The target is the biotin attachment protein of Methylobacterium mesophilicum, possibly a single domain of it.

Target sequence: MADVQGAEELWTTGLLPEGVLERWFVADGARVRAGETVAAVRIGAALHDIASPAGGRLTVLAPVDGLVDPGRIIAEVNA

Starting nanobody, numbered sequentially rather than by an antibody scheme: QVQLQESGGGLVQAGGSLRLSCAASGNISSISAMGWYRQAPGKEREFVAAIYRSGYTYYADSVKGRFTISRDNAKNTVYLQMNSLKPEDTAVYYCASTYLEYWGQGTQVTVSS

Folding the sequences together gives this model.
């Protein structure tokens, strides 16, 4: 099992920004490859693509428009 | 609307400790993060420490290992524990919320040698 999350440094811009799950590019339960972009998280004014760290079946944990704090796991990937 | 009120500032000798508090009131459910900033005379305001609702914390390099930010959710209060204080920590300390939308009035910290 591999956890999908944004790098914590993305929040450290000095504005105390809120992270929001902007969209999913794959469906819950989809099979993904390592390095595949699976979601976009908006942090402040910037949109960040989040890649899967591993290949396998992706389970969505964070809903679209949900808050994403630094270190929040947004999905899990099982081989 | 959110109100932030700092307290705990004062005069302290170098090497000493002080704890700042920031009490939040109002419609606080929308606040993802709170943090501390400080401004010394003639200098730009600078980031000190932040804490997110999740418990994630991060610090400016100049205070790492000496300052600790923490949160009491029951009291809607964020604390800044400042240890091993130096004269260069002298500043007005401000509490701020997500996106720097709300600020407190500031509390003076003076560190004498």
């Amino acid at each position: 099992m591999a956890d999908v999350q944004g790098a914590e440094e993305l929040w450290t811009t000095g504005l105390l920004p809120e992270g929001v799950l902007e969209r999913w590019f794959v469906a819950d339960g989809a099979r993904v490859r390592a390095g595949e972009t699976v979601a976009a998280v908006r942090i402040g004014a910037a949109l960040h693509d989040i890649a899967s760290p591993a290949g396998g079946r992706l389970t969505v944990l964070a809903p679209v428009d949900g808050l994403v704090d630094p270190g929040r796991i947004i999905a899990e990937v099982n081989a | 609307q959110v109100q932030l009120q700092e307290s705990g500032g004062g005069l302290v000798q170098a090497g000493g400790s002080l704890r700042l508090s920031c009490a939040a009131s109002g419609n606080i459910s929308s606040i993802s993060a709170m943090g501390w900033y400080r401004q010394a005379p003639g200098k730009e305001r600078e980031f000190v420490a932040a804490i997110y609702r999740s418990g994630y914390t991060y610090y400016a390099d100049s205070v790492k290992g000496r300052f600790t930010i923490s949160r009491d959710n029951a009291k809607n209060t964020v604390y800044l524990q400042m240890n091993s204080l130096k004269p260069e920590d002298t500043a007005v300390y401000y509490c701020a919320s997500t996106y720097l939308e709300y600020w407190g009035q500031g509390t003076q910290v003076t560190v004498s040698s």

All structures and effects on binding described here are computed, and however reasonable they look, none has been measured.

The first candidate combines S32Y and A33F in CDR1 with S54M in CDR2, and is predicted to destabilize the complex severely relative to the starting design. Originally, binder S32 hydrogen-bonds to target E18, A33 just grazes target L16, and S54 rests against target D69 and hydrogen-bonds to it through its own backbone. The mutant cannot be placed reliably on the target. Three small residues become bulky at once, so crowding is a plausible cause, but no single mutation can be blamed.

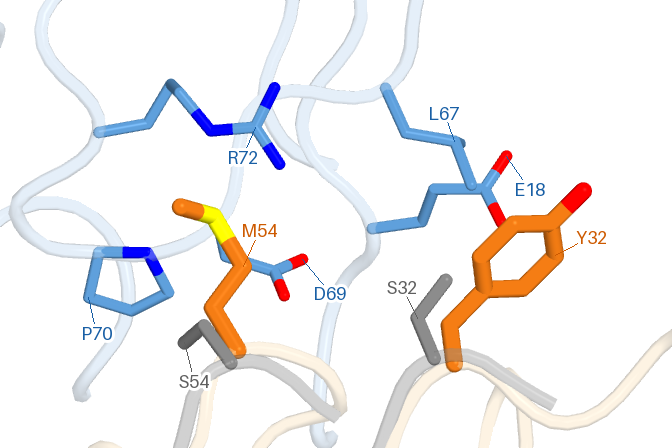
S32Y and S54M are overlaid on the earlier design's pose near target E18, L67, D69, P70 and R72, with old side chains in gray, new ones in orange and target residues in blue. Only one of the repeated predictions is pictured each time, with dashes for its possible hydrogen bonds; some don't hold up in repeat predictions, and the text doesn't count them.

Y99P, in CDR3, is also predicted to be strongly destabilizing. Binder Y99 pairs its backbone with that of target L15 and L16, lies against P17, E18 and G44, and hydrogen-bonds to the backbone of E18 and G44. With proline, no dependable binding mode emerges. Proline has no amide hydrogen to donate and restricts the chain's shape, which probably disrupts the backbone pairing.

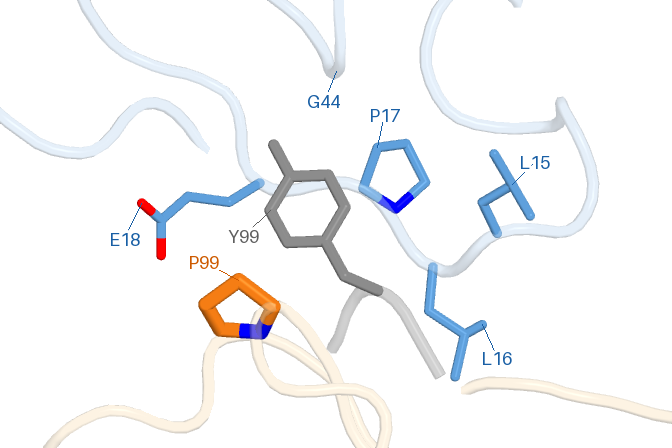
Y99P is superimposed on the earlier pose beside target L15, L16, P17, E18 and G44.

The next candidate carries Y58L in CDR2, and the prediction is a less stable complex than the starting design forms. Both the tyrosine and the leucine touch target T12, so the contacts do not explain the difference. Leucine may be a poor substitute because it has neither the flat ring nor the hydroxyl.

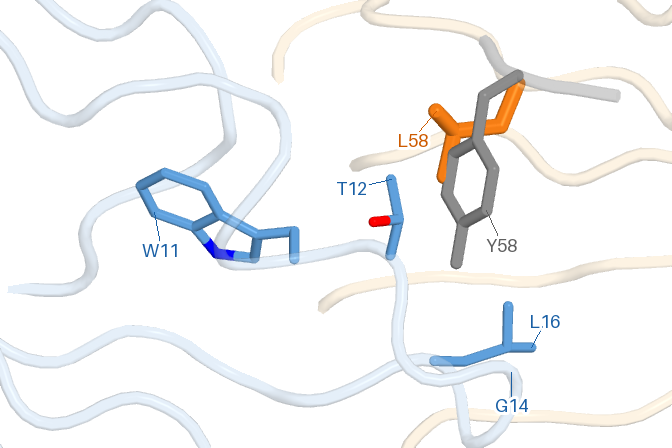
Y58L is shown with target W11, T12, G14 and L16.

Together, S30P in CDR1, Y52K in CDR2 and L100I in CDR3 are predicted to destabilize the complex greatly. Binder S30 has only a glancing contact with target E18, while L100 sits against target L15 and L16. Binder Y52 is more deeply involved, touching target W11, P17, D69 and P70 and hydrogen-bonding to the P17 backbone. The mutant's position on the target is uncertain. A flexible, charged lysine seems ill suited to a patch of tryptophan and proline rings, although the other mutations may contribute.

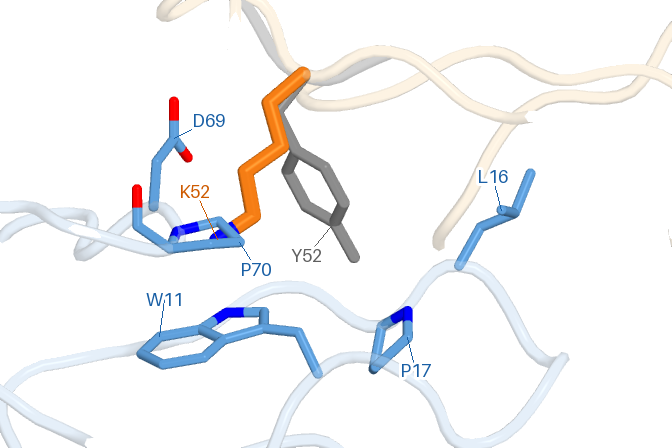
Y52K is drawn on the earlier pose among target W11, L16, P17, D69 and P70.

With Y52N alone, predicted stability falls far below that of the starting design. The model no longer settles on a convincing arrangement of the two proteins. Asparagine can form hydrogen bonds, but it is probably too short and polar to cover target W11, P17 and P70 while also reaching the P17 backbone.

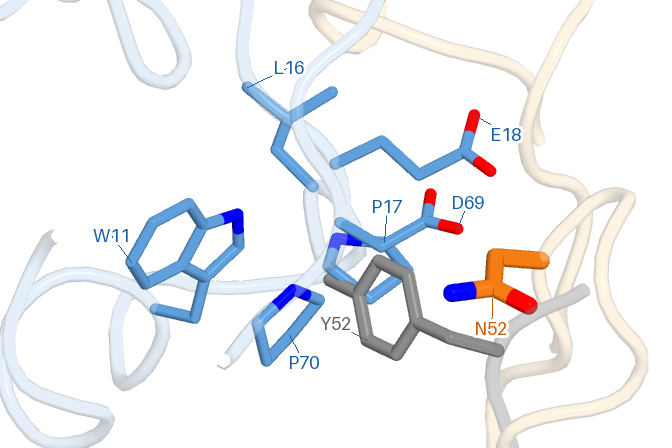
Y52N appears with target W11, L16, P17, E18, D69 and P70.

Another substitution at this position, Y52H, brings a large predicted destabilization and again leaves the binding mode unresolved. Histidine keeps an aromatic ring, but one that is smaller and more polar. The target surface around W11 and P17 appears to need more than aromatic character, perhaps the full area of tyrosine and the reach of its hydroxyl.

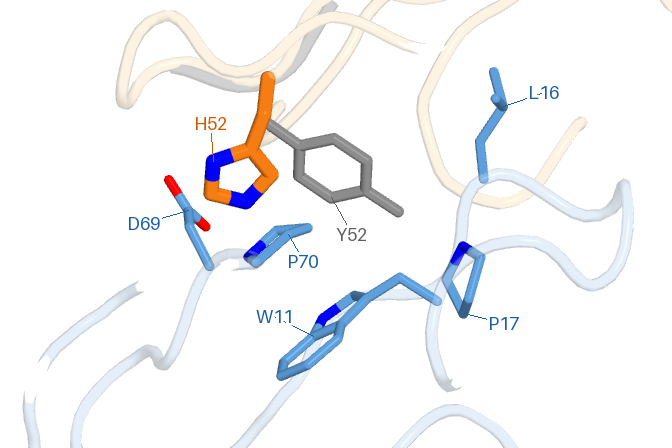
Y52H is placed on the earlier pose near target W11, L16, P17, D69 and P70.

The candidate with Y56L in CDR2 and T98S and L100I in CDR3 is predicted to form a much less stable complex. In the starting design, binder Y56 lies against target E8 and P70, T98 against target E18, and L100 against target L15 and L16. No trustworthy placement is found for the mutant. It loses a ring at 56, loses a methyl group at 98 and shifts the branch point at 100, and this result cannot separate those effects.

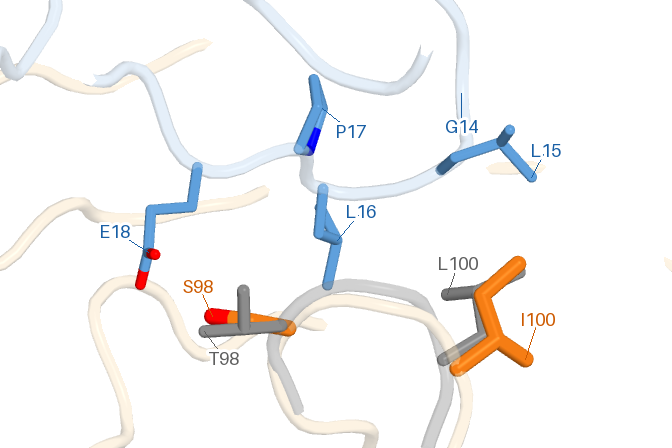
T98S and L100I are overlaid on the earlier pose beside target G14, L15, L16, P17 and E18.

Combining Y52M, Y56N and L100F is predicted to destabilize the complex sharply. The mutations remove the binder rings that meet target W11, P17, E8 and P70, and put a larger side chain against target L15 and L16. The new contacts cannot be read because the docking is unreliable. The result agrees with a need for tyrosine at 52, but does not test methionine on its own.

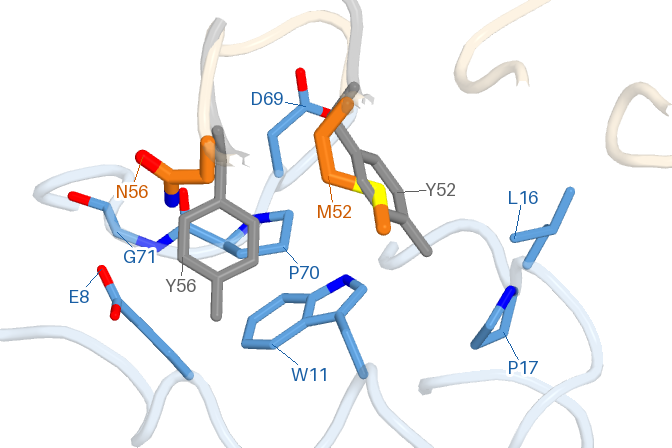
Y52M and Y56N are superimposed on the earlier pose with target E8, W11, P17, D69 and P70.

T98S by itself is predicted to stabilize the complex relative to the starting design. Threonine only touches target E18, whereas serine both touches it and hydrogen-bonds to it. Removing the methyl group may free the hydroxyl to turn toward the glutamate. Nearby, binder S32 now bonds to E18 through its backbone and uses its side chain for target D69, and binder A33 settles against target L16, while binder Y99 loses its bond to the target G44 backbone. T98S is carried forward in the best design so far. The earlier loss with Y56L, T98S and L100I therefore probably stems from one or both of the other mutations, or from the combination.

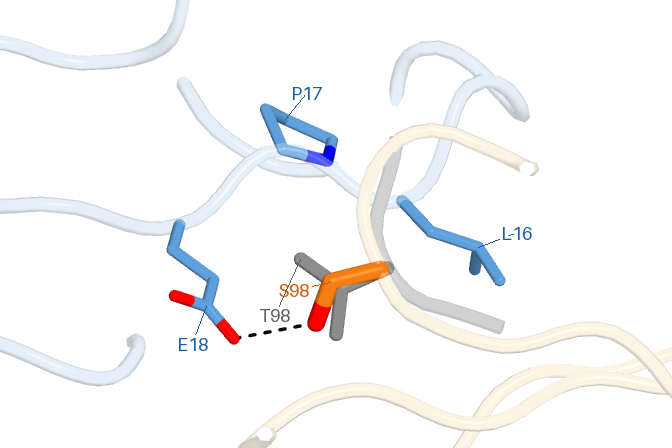
T98S is shown next to target L16, P17 and E18.

Added to this design, S32M is predicted to destabilize the complex. Methionine keeps the backbone hydrogen bond to target E18 and extends over target L67, V68 and D69, but cannot make the serine's hydrogen bond to D69. Binder A33 also loses its close contact with target L16, and binder Y52 its contact with D69, although binder S54 gains a bond to the target P70 backbone. The wider contact apparently fails to compensate, suggesting that a small hydroxyl side chain suits the space between the acidic E18 and D69.

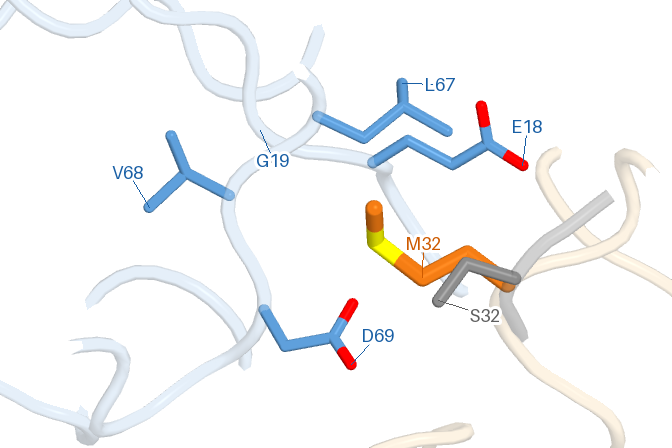
S32M is drawn with target E18, G19, L67, V68 and D69.

A large predicted destabilization follows from L100S. Leucine forms a hydrophobic contact with target L15 and L16, and with serine the complex has no well-supported geometry. A small polar residue would leave those leucines poorly covered. Since the earlier combinations containing isoleucine or phenylalanine also fare badly, the shape of leucine may matter as well as its hydrophobicity, though those mutations are not isolated.

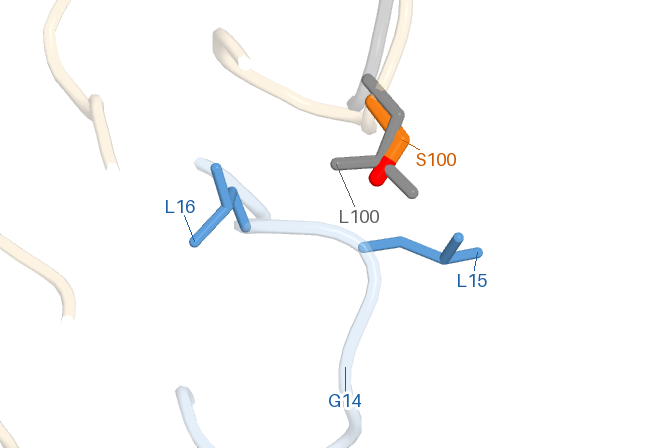
L100S appears beside target G14, L15 and L16.

For Y58H, the complex is predicted to be far less stable than with the best design so far. In that design, binder Y58 touches target T12 and hydrogen-bonds to the backbone of target G14. The histidine variant yields no credible placement. Its shorter side chain probably cannot deliver a polar group to the target backbone where the tyrosine hydroxyl does.

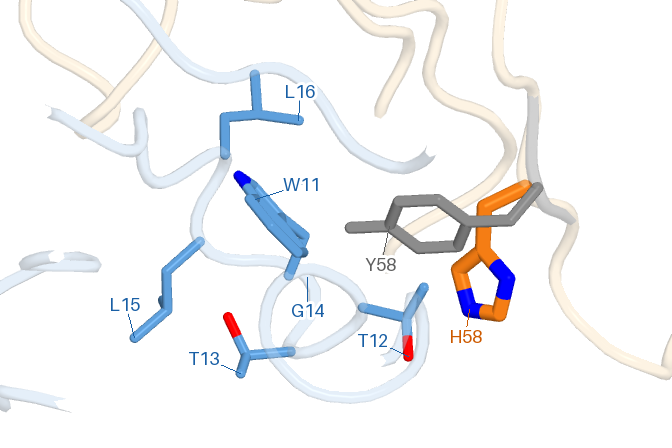
Y58H is laid over the earlier pose near target W11, T12, T13, G14, L15 and L16.

The candidate bearing S32G, R53S in CDR2 and L100M is predicted to destabilize the complex heavily. Before mutation, binder S32 links target E18 and D69 by hydrogen bonds, R53 only brushes D69, and L100 covers target L15 and L16. Afterwards, the binding mode is undetermined. Loss of the hydroxyl at 32, of the positive charge at 53 and of the branched shape at 100 could each play a part.

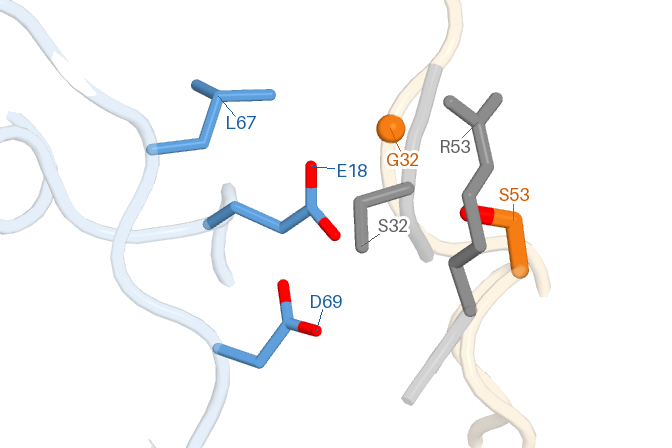
S32G and R53S are shown with target E18, L67 and D69.

On its own, R53T lowers the predicted stability of the complex. Arginine and threonine both make only marginal contact with target D69, so the local contacts offer little explanation. Elsewhere, binder S32 gains a hydrogen bond to target E18, and binder A33 draws back from target L16. Arginine may help through longer-range attraction to this acidic part of the target.

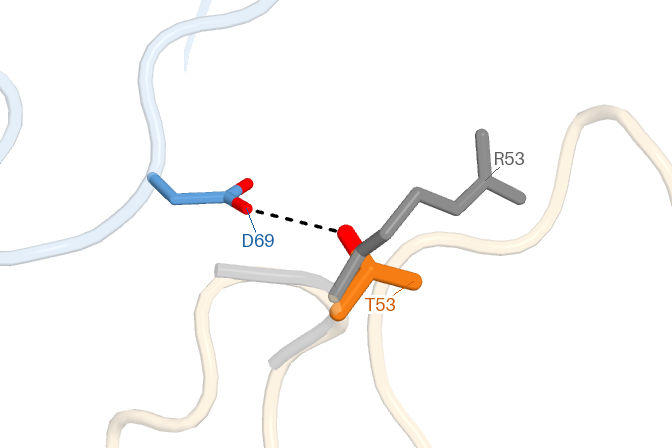
R53T is drawn beside target D69.

S54N, Y56F and Y99N together are predicted to stabilize the complex relative to the best design so far. Binder N54 stays against target D69, and trades the serine's backbone bond to that residue for a bond to the target P70 backbone. Binder F56 touches target E8, T12 and P70 just as the tyrosine does, suggesting that the ring matters more than the hydroxyl here. Binder N99 keeps the backbone pairing with target L16 and the bond to the E18 backbone, and adds a hydrogen bond to the E18 side chain. It gives up the pairing with L15 and the contacts with P17 and G44.

Neighbors adjust as well: binder Y58 now bonds to the target T12 backbone, and binder S32 exchanges its previous contacts with E18 and D69 for a side-chain bond to E18. The polar groups gathered around E18 are a plausible source of the gain, but no mutation can be credited alone. All three join T98S in the best design so far.

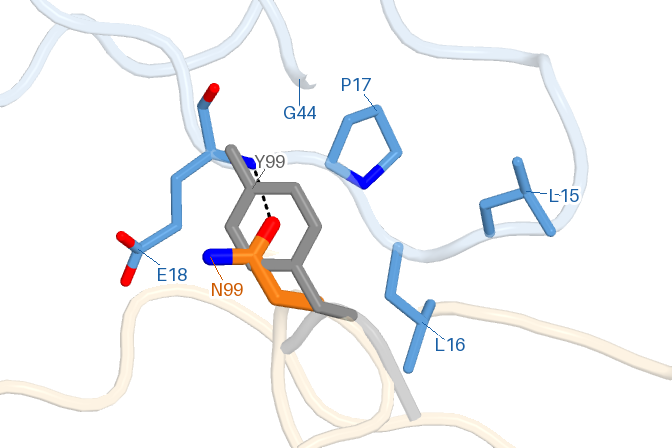
Y99N is shown with target L15, L16, P17, E18 and G44.

Introducing S30A, Y58S and N99K is predicted to destabilize that complex substantially. Binder residue 30 remains peripheral, still skimming target E18 but no longer L67. Binder S58 touches target T12 without the tyrosine's hydrogen bond to its backbone. Binder K99 keeps the pairing with target L16 and forms a salt bridge with E18, in place of the asparagine's hydrogen bonds to the E18 backbone and side chain. Binder R53 also moves closer to target D69. The salt bridge does not rescue this combination, and given the other results at 58, the missing tyrosine may account for much of the loss.

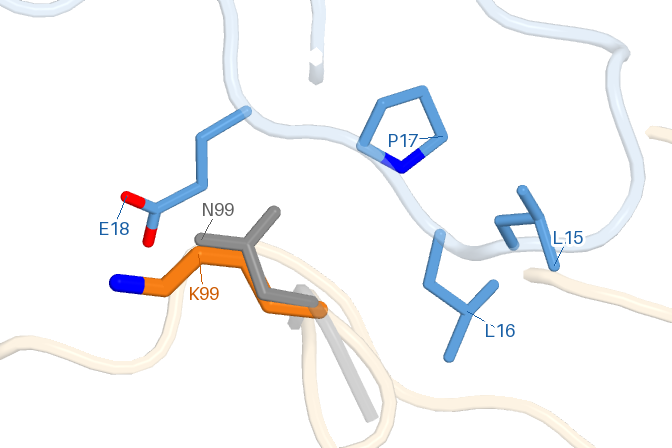
N99K appears next to target L15, L16, P17 and E18.

Y58F is predicted to destabilize the complex by a wide margin compared with the best design so far. Binder Y58 rests on target T12 and hydrogen-bonds to its backbone, while the phenylalanine variant cannot be positioned with any assurance. The two residues differ only by the hydroxyl, which points to that bond as an important anchor. This fits the losses with leucine, histidine and serine, none of which can put a hydroxyl in the same place.

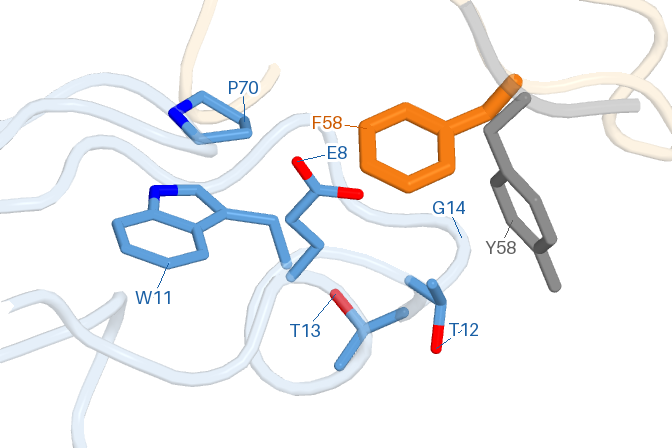
Y58F is drawn with target E8, W11, T12, T13, G14 and P70.

The best design overall carries S54N, Y56F, T98S and Y99N. It is predicted to form a far more stable complex than the starting design, with moderate confidence in the modelled interface.

Final sequence: QVQLQESGGGLVQAGGSLRLSCAASGNISSISAMGWYRQAPGKEREFVAAIYRNGFTYYADSVKGRFTISRDNAKNTVYLQMNSLKPEDTAVYYCASSNLEYWGQGTQVTVSS

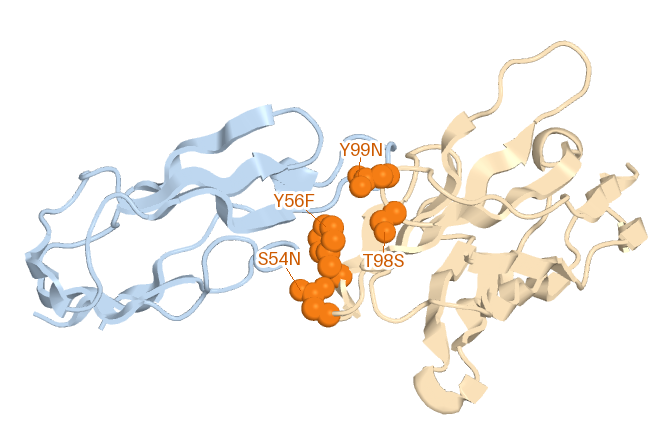
The whole final complex is shown with the target in pale blue, the binder in pale orange and the side chains that differ from the start as orange spheres.

Against this target, the predictions favor a binder that covers the mostly loop surface from W11 to E18, together with D69 and P70. Tyrosine is preferred at binder position 52, against target W11, P17 and P70, and at 58, where its hydroxyl reaches the target backbone. Leucine at 100 suits target L15 and L16. Framework Y37 and F47 also meet the target around G14, though neither is varied.

Around target E18, the predictions favor compact hydrogen-bonding side chains: serine at binder positions 32 and 98, and asparagine at 99, whose backbone pairs with target L16. Asparagine at 54 and phenylalanine at 56 fit beside target P70, but their support, like that for N99, comes only from a combined change. Arginine is preferred to threonine at 53. The changes to avoid, by these predictions, are replacing Y52 or Y58, adding bulk at 32, putting proline at 99 and making position 100 small and polar.